The target was the RRM domain of the RNA annealing protein YRA1 from Saccharomyces cerevisiae.

Target sequence: VKVNVEGLPRDIKQDAVREFFASQVGGVQRVLLSYNERGQSTGMANITFKNGELARRAVERFNGSPIDGGRSRLRLNLIVD

Starting antibody Fv, numbered sequentially along each chain: VH: QVQLQESGPGLVKPSETLSLTCTVSGFTYSYATDHWVRQAPGKGLEWLGVIYQDRDTNYNTPFTSRLTISVDTSKNQFSLKLSSVTAADTAVYYCARLTLPGDWHWGQGTLVTVSS VL: EIVLTQSPDFQSVTPKEKVTITCRASQSVRNNLHWYQQKPDQSPKLLIKHANELMSGIPSRFSGSGSGTDFTLTINSLEAEDAATYYCQQLWELPLTFGQGTKLEIK

Predicted starting complex, target first:
């Protein structure tokens, strides 16, 4: 089950995103961090969780939460198809 | 395992610049933001500012004109400069690192006295 | 700027008693409220993050509760070593702010 995440820190690395969600939620299967045409992180990622419960828990816990020392706020949305 | 240590002069004359360096060791990985906090004798904690990994900064409002936070990645150091100091700037200065999950690692603090 | 107001400013406490310290935020911080212990001549030590998440290595007699604007730190059976000043801190928005502190002493 996938979650779209926005508002991640500028210049964050994909493995830092993985470490964050793995430690705070668990069950992270894949992290795909988005980059623009210049190779710069857009602050957006898609995260695949093991199941829907974990994905919903991530959204409930972190949507709207401050991150990056308070500079940014996360936005999380479930991706359903 | 992660250790932060402040260094710099403990005595600074009024109107001069207070300059401190924080050396970080044992930190091998993770996104983090680097902060300075101070505590005047007998008073509470006051957040001064933060520097981000992209070198952007954010300073507490009273300090925006006097404070500079910078980083030297080759030495694993970040620094504080506070210009035009007065006796009101006498405090213990702490460096601190905030990890992405919300864990803080604090230095031991260093007293800086502003006096003639 | 979010103002955090702690209560009480000072409390003298008998060992083994339950101690409650409160922190009120001037606007909602949801669960982004953290508690620190500071002993004389030491740096602050994070006890609880996100209102109720006890940090590793912190004795289970410490607990936190609350959300929004009203938060409580509880020490369920005070030990002599718990004499310290306690601060709340919000990470909801910049500037980061601390409460004014609550000093606990042992009778």
């Amino acid at each position: 089950v996938k979650v779209n995440v926005e508002g991640l820190p500028r210049d964050i690395k994909q493995d830092a995103v993985r470490e964050f969600f793995a430690s705070q939620v668990g069950g992270v299967q894949r992290v795909l961090l988005s980059y623009n045409e210049r190779g710069q992180s857009t602050g957006m990622a898609n995260i695949t969780f093991k199941n829907g419960e974990l994905a919903r828990r991530a959204v409930e816990r972190f949507n709207g939460s401050p991150i990056d020392g308070g500079r940014s706020r996360l936005r999380l949305n479930l991706i359903v198809d | 395992q992660v250790q932060l240590q402040e260094s710099g002069p403990g005595l600074v004359k009024p109107s001069e610049t207070l300059s401190l360096t924080c050396t970080v060791s044992g930190f091998t990985y993770s996104y983090a933001t680097d902060h300075w906090v101070r505590q005047a004798p007998g008073k509470g904690l006051e957040w001064l500012g933060v520097i981000y990994q992209d070198r952007d900064t954010n300073y507490n409002t009273p300090f925006t004109s006097r404070l500079t936070i910078s980083v030297d990645t080759s030495k694993n150091q970040f620094s504080l400069k506070l210009s035009s100091v007065t006796a009101a700037d006498t405090a213990v200065y702490y460096c601190a690192r905030l990890t992405l999950p919300g864990d803080w690692h604090w230095g031991q603090g260093t007293l800086v006295t502003v006096s003639s | 700027e979010i103002v955090l107001t702690q209560s009480p400013d000072f409390q003298s406490v008998t060992p083994k008693e339950k101690v409650t310290i409160t922190c009120r935020a001037s606007q909602s911080v949801r669960n982004n409220l953290h508690w620190y212990q500071q002993k004389p001549d030491q740096s602050p030590k994070l006890l609880i993050k996100h209102a109720n998440e006890l940090m590793s290595g912190i004795p289970s007699r410490f607990s936190g509760s609350g959300s929004g604007t009203d938060f409580t730190l509880t020490i369920n059976s005070l030990e002599a070593e718990d004499a310290a000043t306690y601060y709340c801190q919000q990470l909801w928005e910049l500037p980061l702010t601390f409460g004014q502190g609550t000093k606990l002493e042992i009778k």

Nothing was assayed; all structures and effects on binding were model predictions.

For the variant with serine in place of heavy-chain Thr33, glutamine in place of heavy-chain Leu98 and serine in place of light-chain Arg30, predicted affinity fell far below that of the starting design, the first incumbent. Arg30 had hydrogen-bonded to target Ser65 and the Asn63 backbone, probably beyond serine's reach. No reliable pose emerged to confirm this.

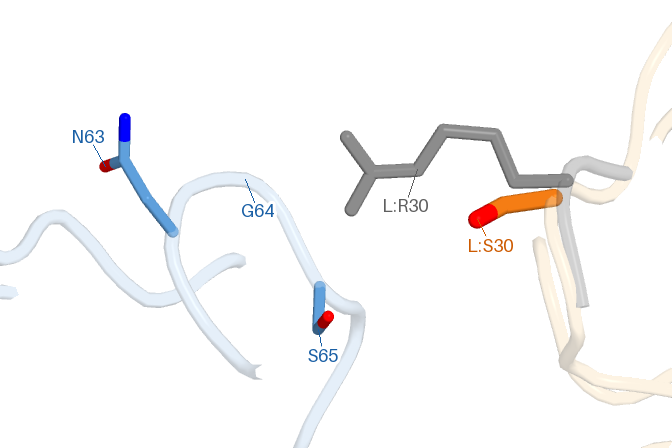
Serine (orange) in place of light-chain Arg30 (gray), overlaid on the earlier pose beside target Asn63, Gly64 and Ser65 (blue). Only one of the repeated predictions is pictured each time, with dashes for its possible hydrogen bonds; the text counts only contacts that most of the models share.

With threonine in place of heavy-chain Tyr52, threonine in place of light-chain Asn32 and phenylalanine in place of light-chain Leu94, modelled binding was far weaker than the incumbent's. The original residues had rested against target Asp68 and Arg71, Pro66, and Gly70, respectively. Reshaping all three may have spoiled that fit, though the new pose was uncertain.

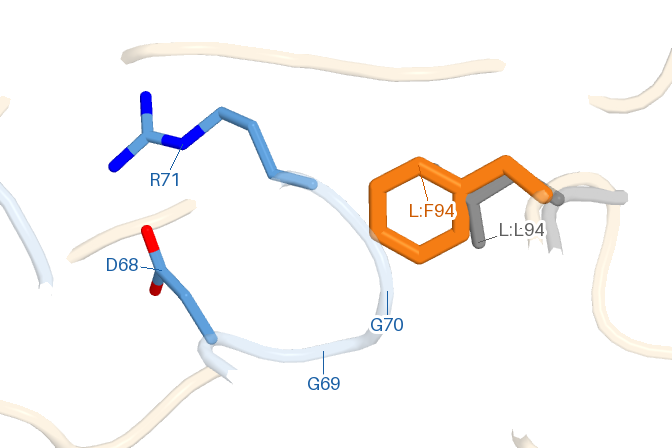
Phenylalanine in place of light-chain Leu94, overlaid near target Gly69 and Gly70.

The variant with asparagine in place of heavy-chain Tyr29 and serine in place of light-chain Asn32 was a much worse predicted binder than the incumbent. Tyr29 had made no lasting contact, while Asn32 had lain against target Pro66. Without a dependable pose, the contacts could not explain so large a loss.

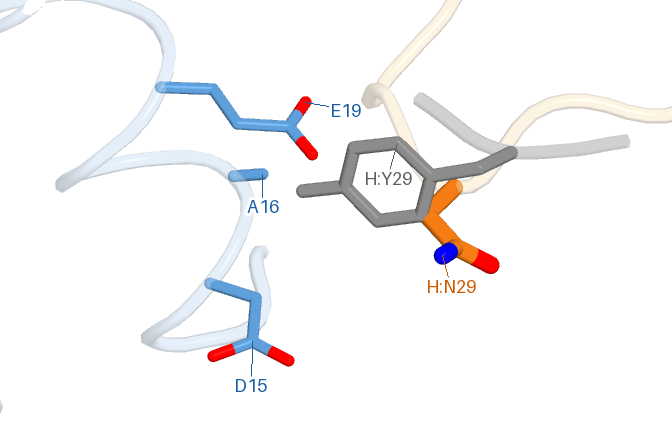
Asparagine in place of heavy-chain Tyr29, with target Asp15, Ala16 and Glu19.

Given histidine in place of heavy-chain Tyr31, tyrosine in place of heavy-chain Asp56 and isoleucine in place of light-chain Trp92, the incumbent was expected to remain by far the better binder. Tyr31 had covered target Pro9, Ile12 and Asp68, Asp56 had paired with target Arg10 and Arg71, and Trp92 had covered target Pro66 and Arg73. Two broad rings and a complementary charge went together, and the variant could not be placed reliably.

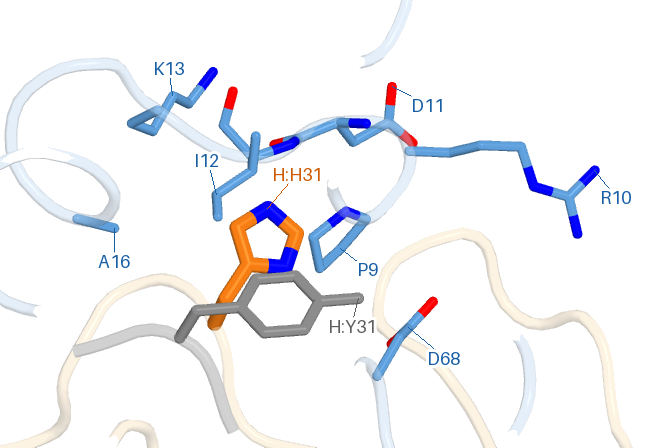
Histidine in place of heavy-chain Tyr31, overlaid near target Pro9, Ile12 and Asp68.

Tyrosine in place of heavy-chain Asp54 was assessed with lysine in place of light-chain Arg30, and the computed verdict was a large loss. Tyrosine could not reproduce the aspartate's salt bridges to target Arg10 and Arg71. Lysine kept arginine's charge but lacked its branched hydrogen-bonding group. Either might have mattered, as the pose was unresolved.

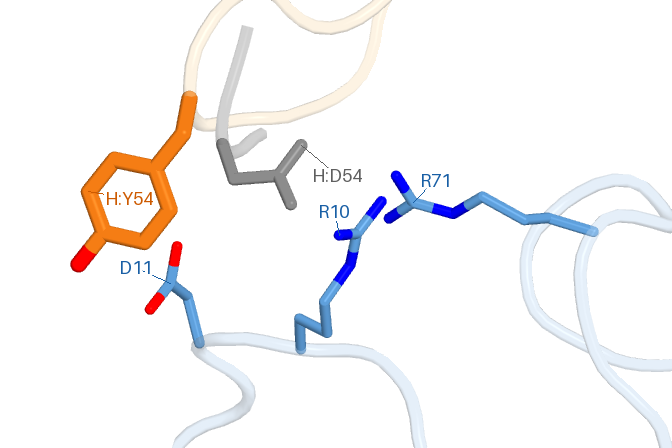
Tyrosine in place of heavy-chain Asp54, overlaid near target Arg10, Asp11 and Arg71.

For heavy-chain tryptophan in place of Ser30, asparagine in place of Tyr52 and glutamine in place of Asp56, the prediction was greatly weakened binding. Ser30 had only grazed target Glu19, but the other substitutions removed a ring and a negative charge from around target Arg71. That was a plausible cause, although no trustworthy pose was obtained.

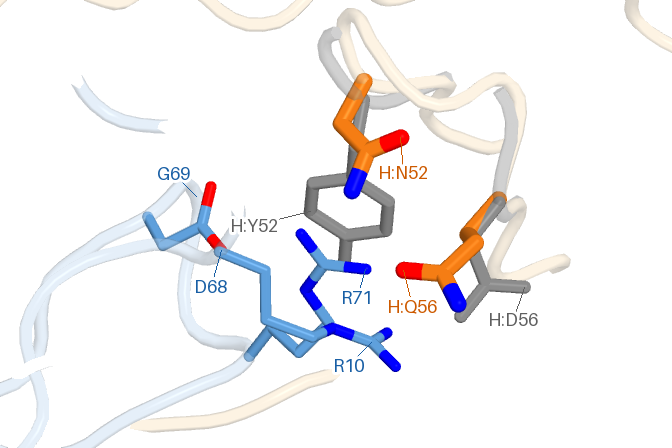
Heavy-chain asparagine in place of Tyr52 and glutamine in place of Asp56, overlaid near target Arg10 and Arg71.

For the variant with heavy-chain aspartate in place of Tyr29 and phenylalanine in place of Leu100, predicted affinity fell below the incumbent's. Asp29 gained a salt bridge to target Lys13, and Phe100 added target Ile12 to the leucine's partners, Phe20 and Ile67. Light-chain Arg30 lost its hydrogen bond to target Ser65, but the mostly favorable changes did not explain the decline.

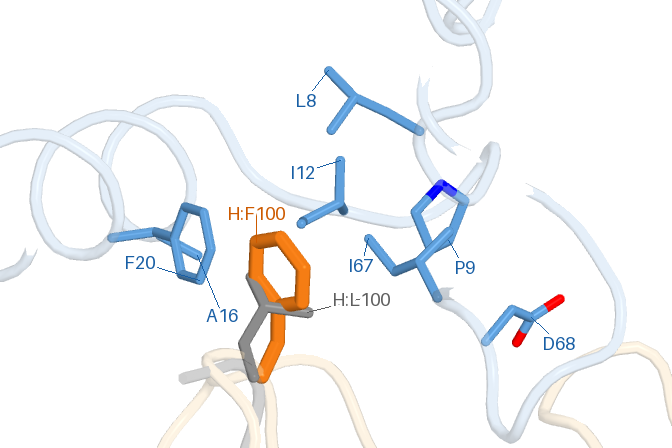
Phenylalanine in place of heavy-chain Leu100, with target Ile12, Phe20 and Ile67.

With heavy-chain asparagine in place of Ser30, serine in place of Asp56 and methionine in place of Leu100, modelled binding was weaker than the incumbent's. Serine gave up the charge facing target Arg10 and Arg71, and flexible methionine may have suited target Phe20 and Ile67 less well. The geometry remained uncertain.

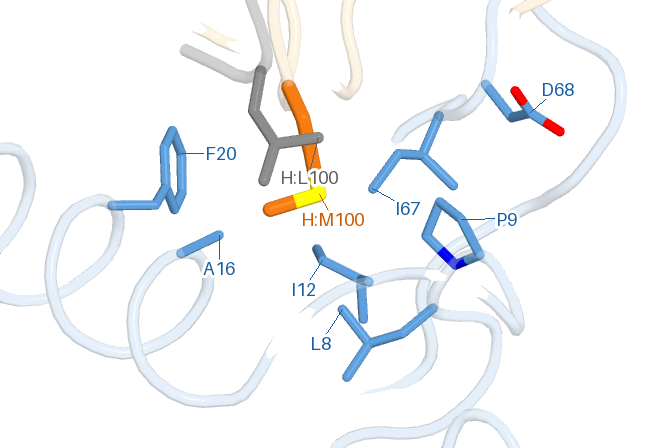
Methionine in place of heavy-chain Leu100, with target Phe20 and Ile67.

The variant with lysine in place of heavy-chain Pro101 and serine in place of light-chain Leu94 was a better predicted binder and became the incumbent. Lys101, like the proline, only brushed target Ser23 and Gln24. Ser94 traded packing against target Gly70 for a hydrogen bond to the Gly69 backbone, and light-chain Glu93 gained a salt bridge to target Arg73. These polar contacts may have helped.

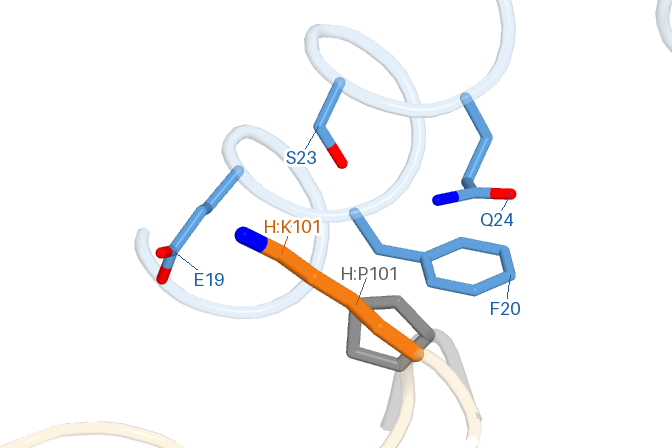
Lysine in place of heavy-chain Pro101, with target Glu19, Ser23 and Gln24.

Given tyrosine in place of heavy-chain Ser30, valine in place of heavy-chain Tyr31 and tyrosine in place of light-chain Leu96, the incumbent was expected to remain the better binder. The antibody docked differently, with Tyr30 against target Pro66, Gly69 and Gly70, Val31 against target Phe20, Ile67 and Leu74, and Tyr96 hydrogen-bonded to the target Ser23 backbone. Losing Tyr31's packing and its hydrogen bond to target Asp68 may have unseated the original pose.

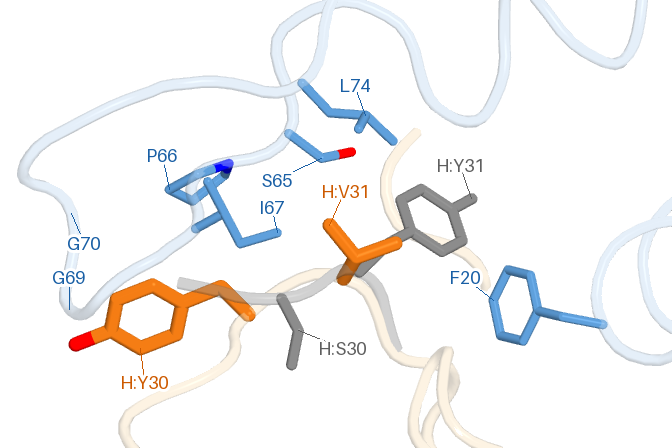
Heavy-chain valine in place of Tyr31 and tyrosine in place of Ser30, with target Phe20, Pro66 and Ile67.

Heavy-chain arginine in place of Tyr31, glutamine in place of Asp54 and isoleucine in place of Asp56 drew a computed verdict of a large loss. Both acidic partners of target Arg10 and Arg71 disappeared while a positive charge arrived nearby. This suggested an electrostatic mismatch, though the model settled on no clear pose.

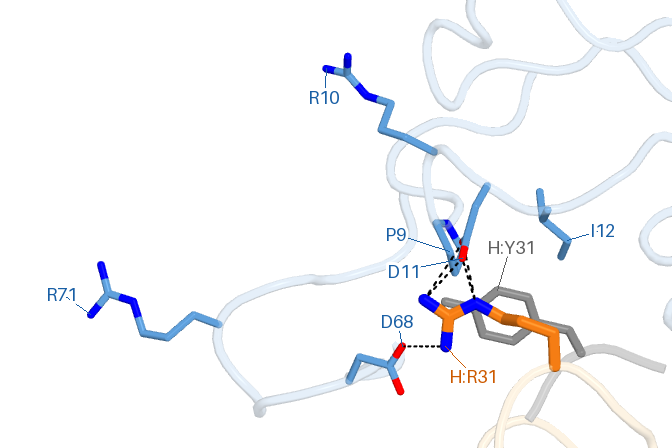
Arginine in place of heavy-chain Tyr31, with target Pro9, Arg10 and Asp68.

For light-chain leucine in place of Ser94 and tryptophan in place of Leu96, the prediction was improved binding, making this the incumbent. The restored Leu94 exchanged serine's hydrogen bond for packing against target Gly70. Trp96 covered target Gly69 and Gly70, where leucine had scarcely reached Gly69, and heavy-chain Thr33 and Tyr52 also closed onto Gly69. Glycines leave their backbone accessible to a flat ring, and this fit apparently outweighed the loss of salt bridges to target Arg10 and Arg73.

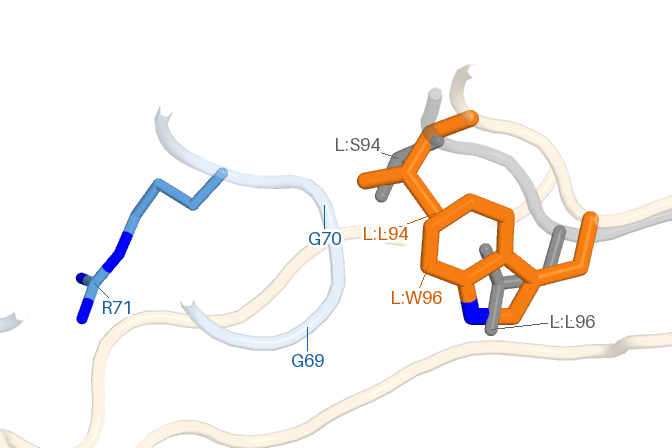
Light-chain leucine in place of Ser94 and tryptophan in place of Leu96, with target Gly69 and Gly70.

For the variant with light-chain tyrosine in place of Trp92, glutamine in place of Glu93 and leucine in place of Trp96, predicted affinity fell steeply. The pose shifted, leaving all three just skimming the target near Ser23, and heavy-chain Lys101 lost a salt bridge it had by then formed with target Glu19. The tryptophans had probably anchored the antibody over target Pro66, Gly69, Gly70 and Arg73.

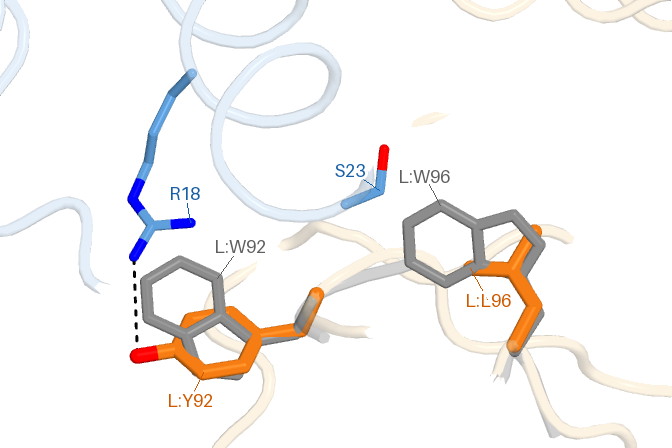
Light-chain tyrosine in place of Trp92 and leucine in place of Trp96, with target Arg18 and Ser23.

With heavy-chain valine in place of Tyr31 and phenylalanine in place of Leu98, modelled binding was weaker than the incumbent's. Position 31 left target Pro9 for Phe20, Phe62, Ile67 and Leu74, while position 98 moved from the edge of target Gly69 to Glu19 and Phe20. Again a Val31 variant docked differently, and its new hydrophobic contacts apparently failed to compensate.

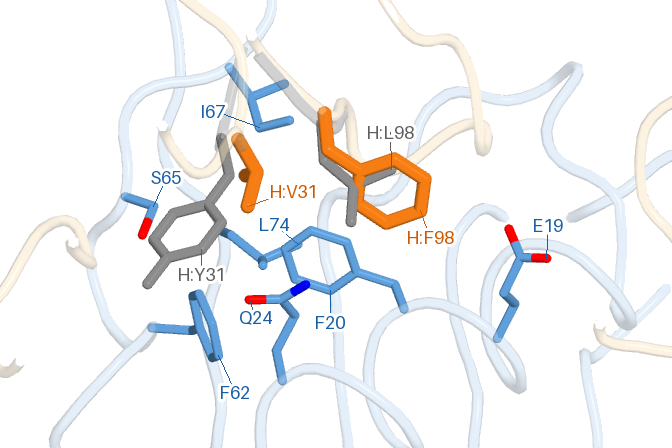
Heavy-chain valine in place of Tyr31 and phenylalanine in place of Leu98, with target Glu19, Phe20 and Ile67.

Given aspartate in place of heavy-chain Thr33, glycine in place of heavy-chain Leu98 and glutamine in place of light-chain Glu93, the incumbent was outperformed in predicted binding, and all three were carried forward. Asp33 touched target Gly69 less than threonine had, Gly98 made no stable contact, and Gln93 still only grazed target Arg73. Heavy-chain Tyr52, however, gained a hydrogen bond to the target Gly69 backbone. The benefit may have been indirect, and no single substitution could be credited.

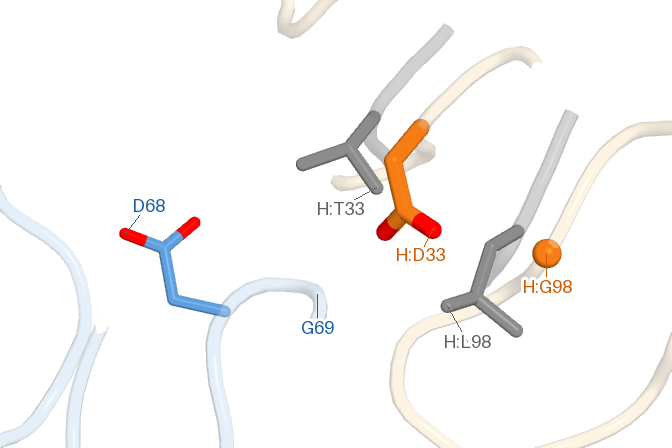
Heavy-chain aspartate in place of Thr33 and glycine in place of Leu98, with target Asp68 and Gly69.

Histidine in place of heavy-chain Asp33 was assessed with asparagine in place of light-chain Arg30, and the computed verdict was a loss. His33 sat more closely against target Gly69, but Asn30 lost arginine's hydrogen bond to the target Asn63 backbone and merely brushed target Ser65. Its shorter reach may have cost more than the packing returned.

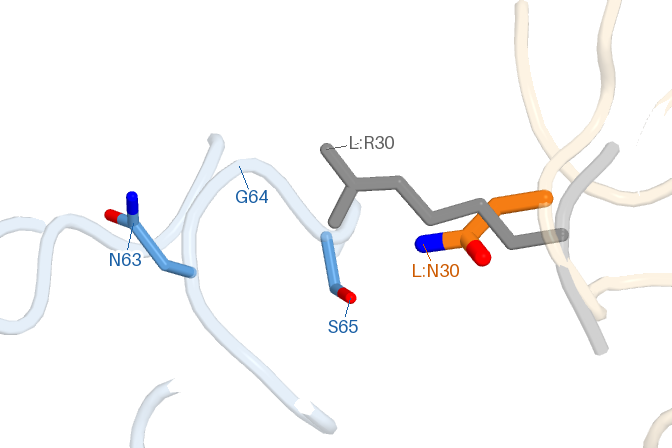
Asparagine in place of light-chain Arg30, with target Asn63 and Ser65.

For light-chain serine in place of Arg30 and leucine in place of Trp92, the prediction was greatly weakened binding. Ser30 no longer reached target Asn63. Leu92 still met target Pro66 and Arg73 but lost the Gly64 contact and the backbone hydrogen bond to Arg73, while light-chain Leu94 came off target Gly70. The smaller residues seemed to loosen the light chain's hold.

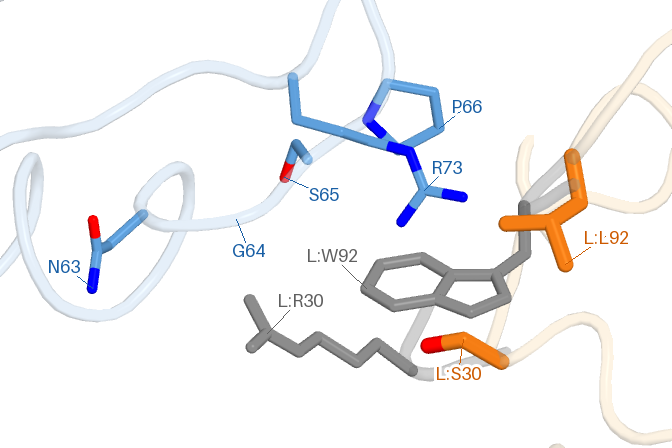
Light-chain leucine in place of Trp92 and serine in place of Arg30, with target Asn63, Pro66 and Arg73.

The best design overall differed from the start by heavy-chain Asp33, Gly98 and Lys101 and light-chain Gln93 and Trp96. It had a confidently modelled interface and was predicted to bind far better than the starting design.

Final sequence: VH: QVQLQESGPGLVKPSETLSLTCTVSGFTYSYADDHWVRQAPGKGLEWLGVIYQDRDTNYNTPFTSRLTISVDTSKNQFSLKLSSVTAADTAVYYCARGTLKGDWHWGQGTLVTVSS VL: EIVLTQSPDFQSVTPKEKVTITCRASQSVRNNLHWYQQKPDQSPKLLIKHANELMSGIPSRFSGSGSGTDFTLTINSLEAEDAATYYCQQLWQLPWTFGQGTKLEIK

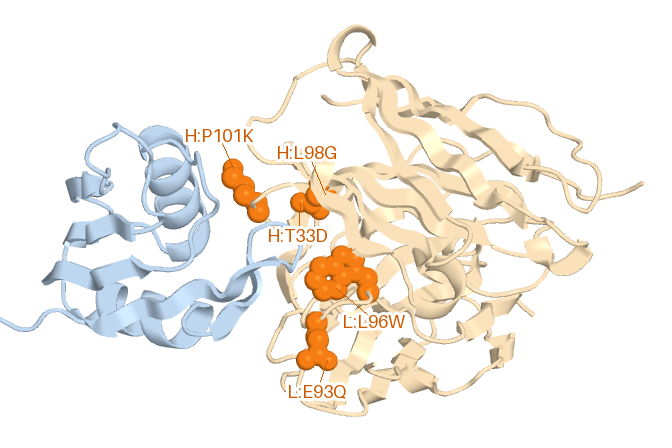
The final complex, with the target pale blue, the binder pale orange and side chains differing from the start as orange spheres.

The predictions favored close, largely aromatic packing along the target from Gly64 to Arg73. Light-chain Trp92 and Asn32 lay against target Pro66, while light-chain Leu94 and Trp96 and heavy-chain Tyr52 surrounded target Gly69 and Gly70. Elsewhere they favored the ring and hydroxyl of heavy-chain Tyr31 near target Ile12, aliphatic heavy-chain Leu100 against target Phe20 and Ile67, and a long hydrogen-bond donor, light-chain Arg30, at the target Asn63 backbone.

Charges in the favored design were complementary: heavy-chain Asp54 met target Arg10 and Arg71, heavy-chain Asp56 also met Arg71, heavy-chain Lys101 met target Glu19, and light-chain Glu53 met target Arg61. The predictions disfavored variants that shrank the interface aromatics, replaced light-chain Arg30 or neutralized heavy-chain Asp54 or Asp56. Because substitutions always came in groups, each of these positional preferences remained an inference.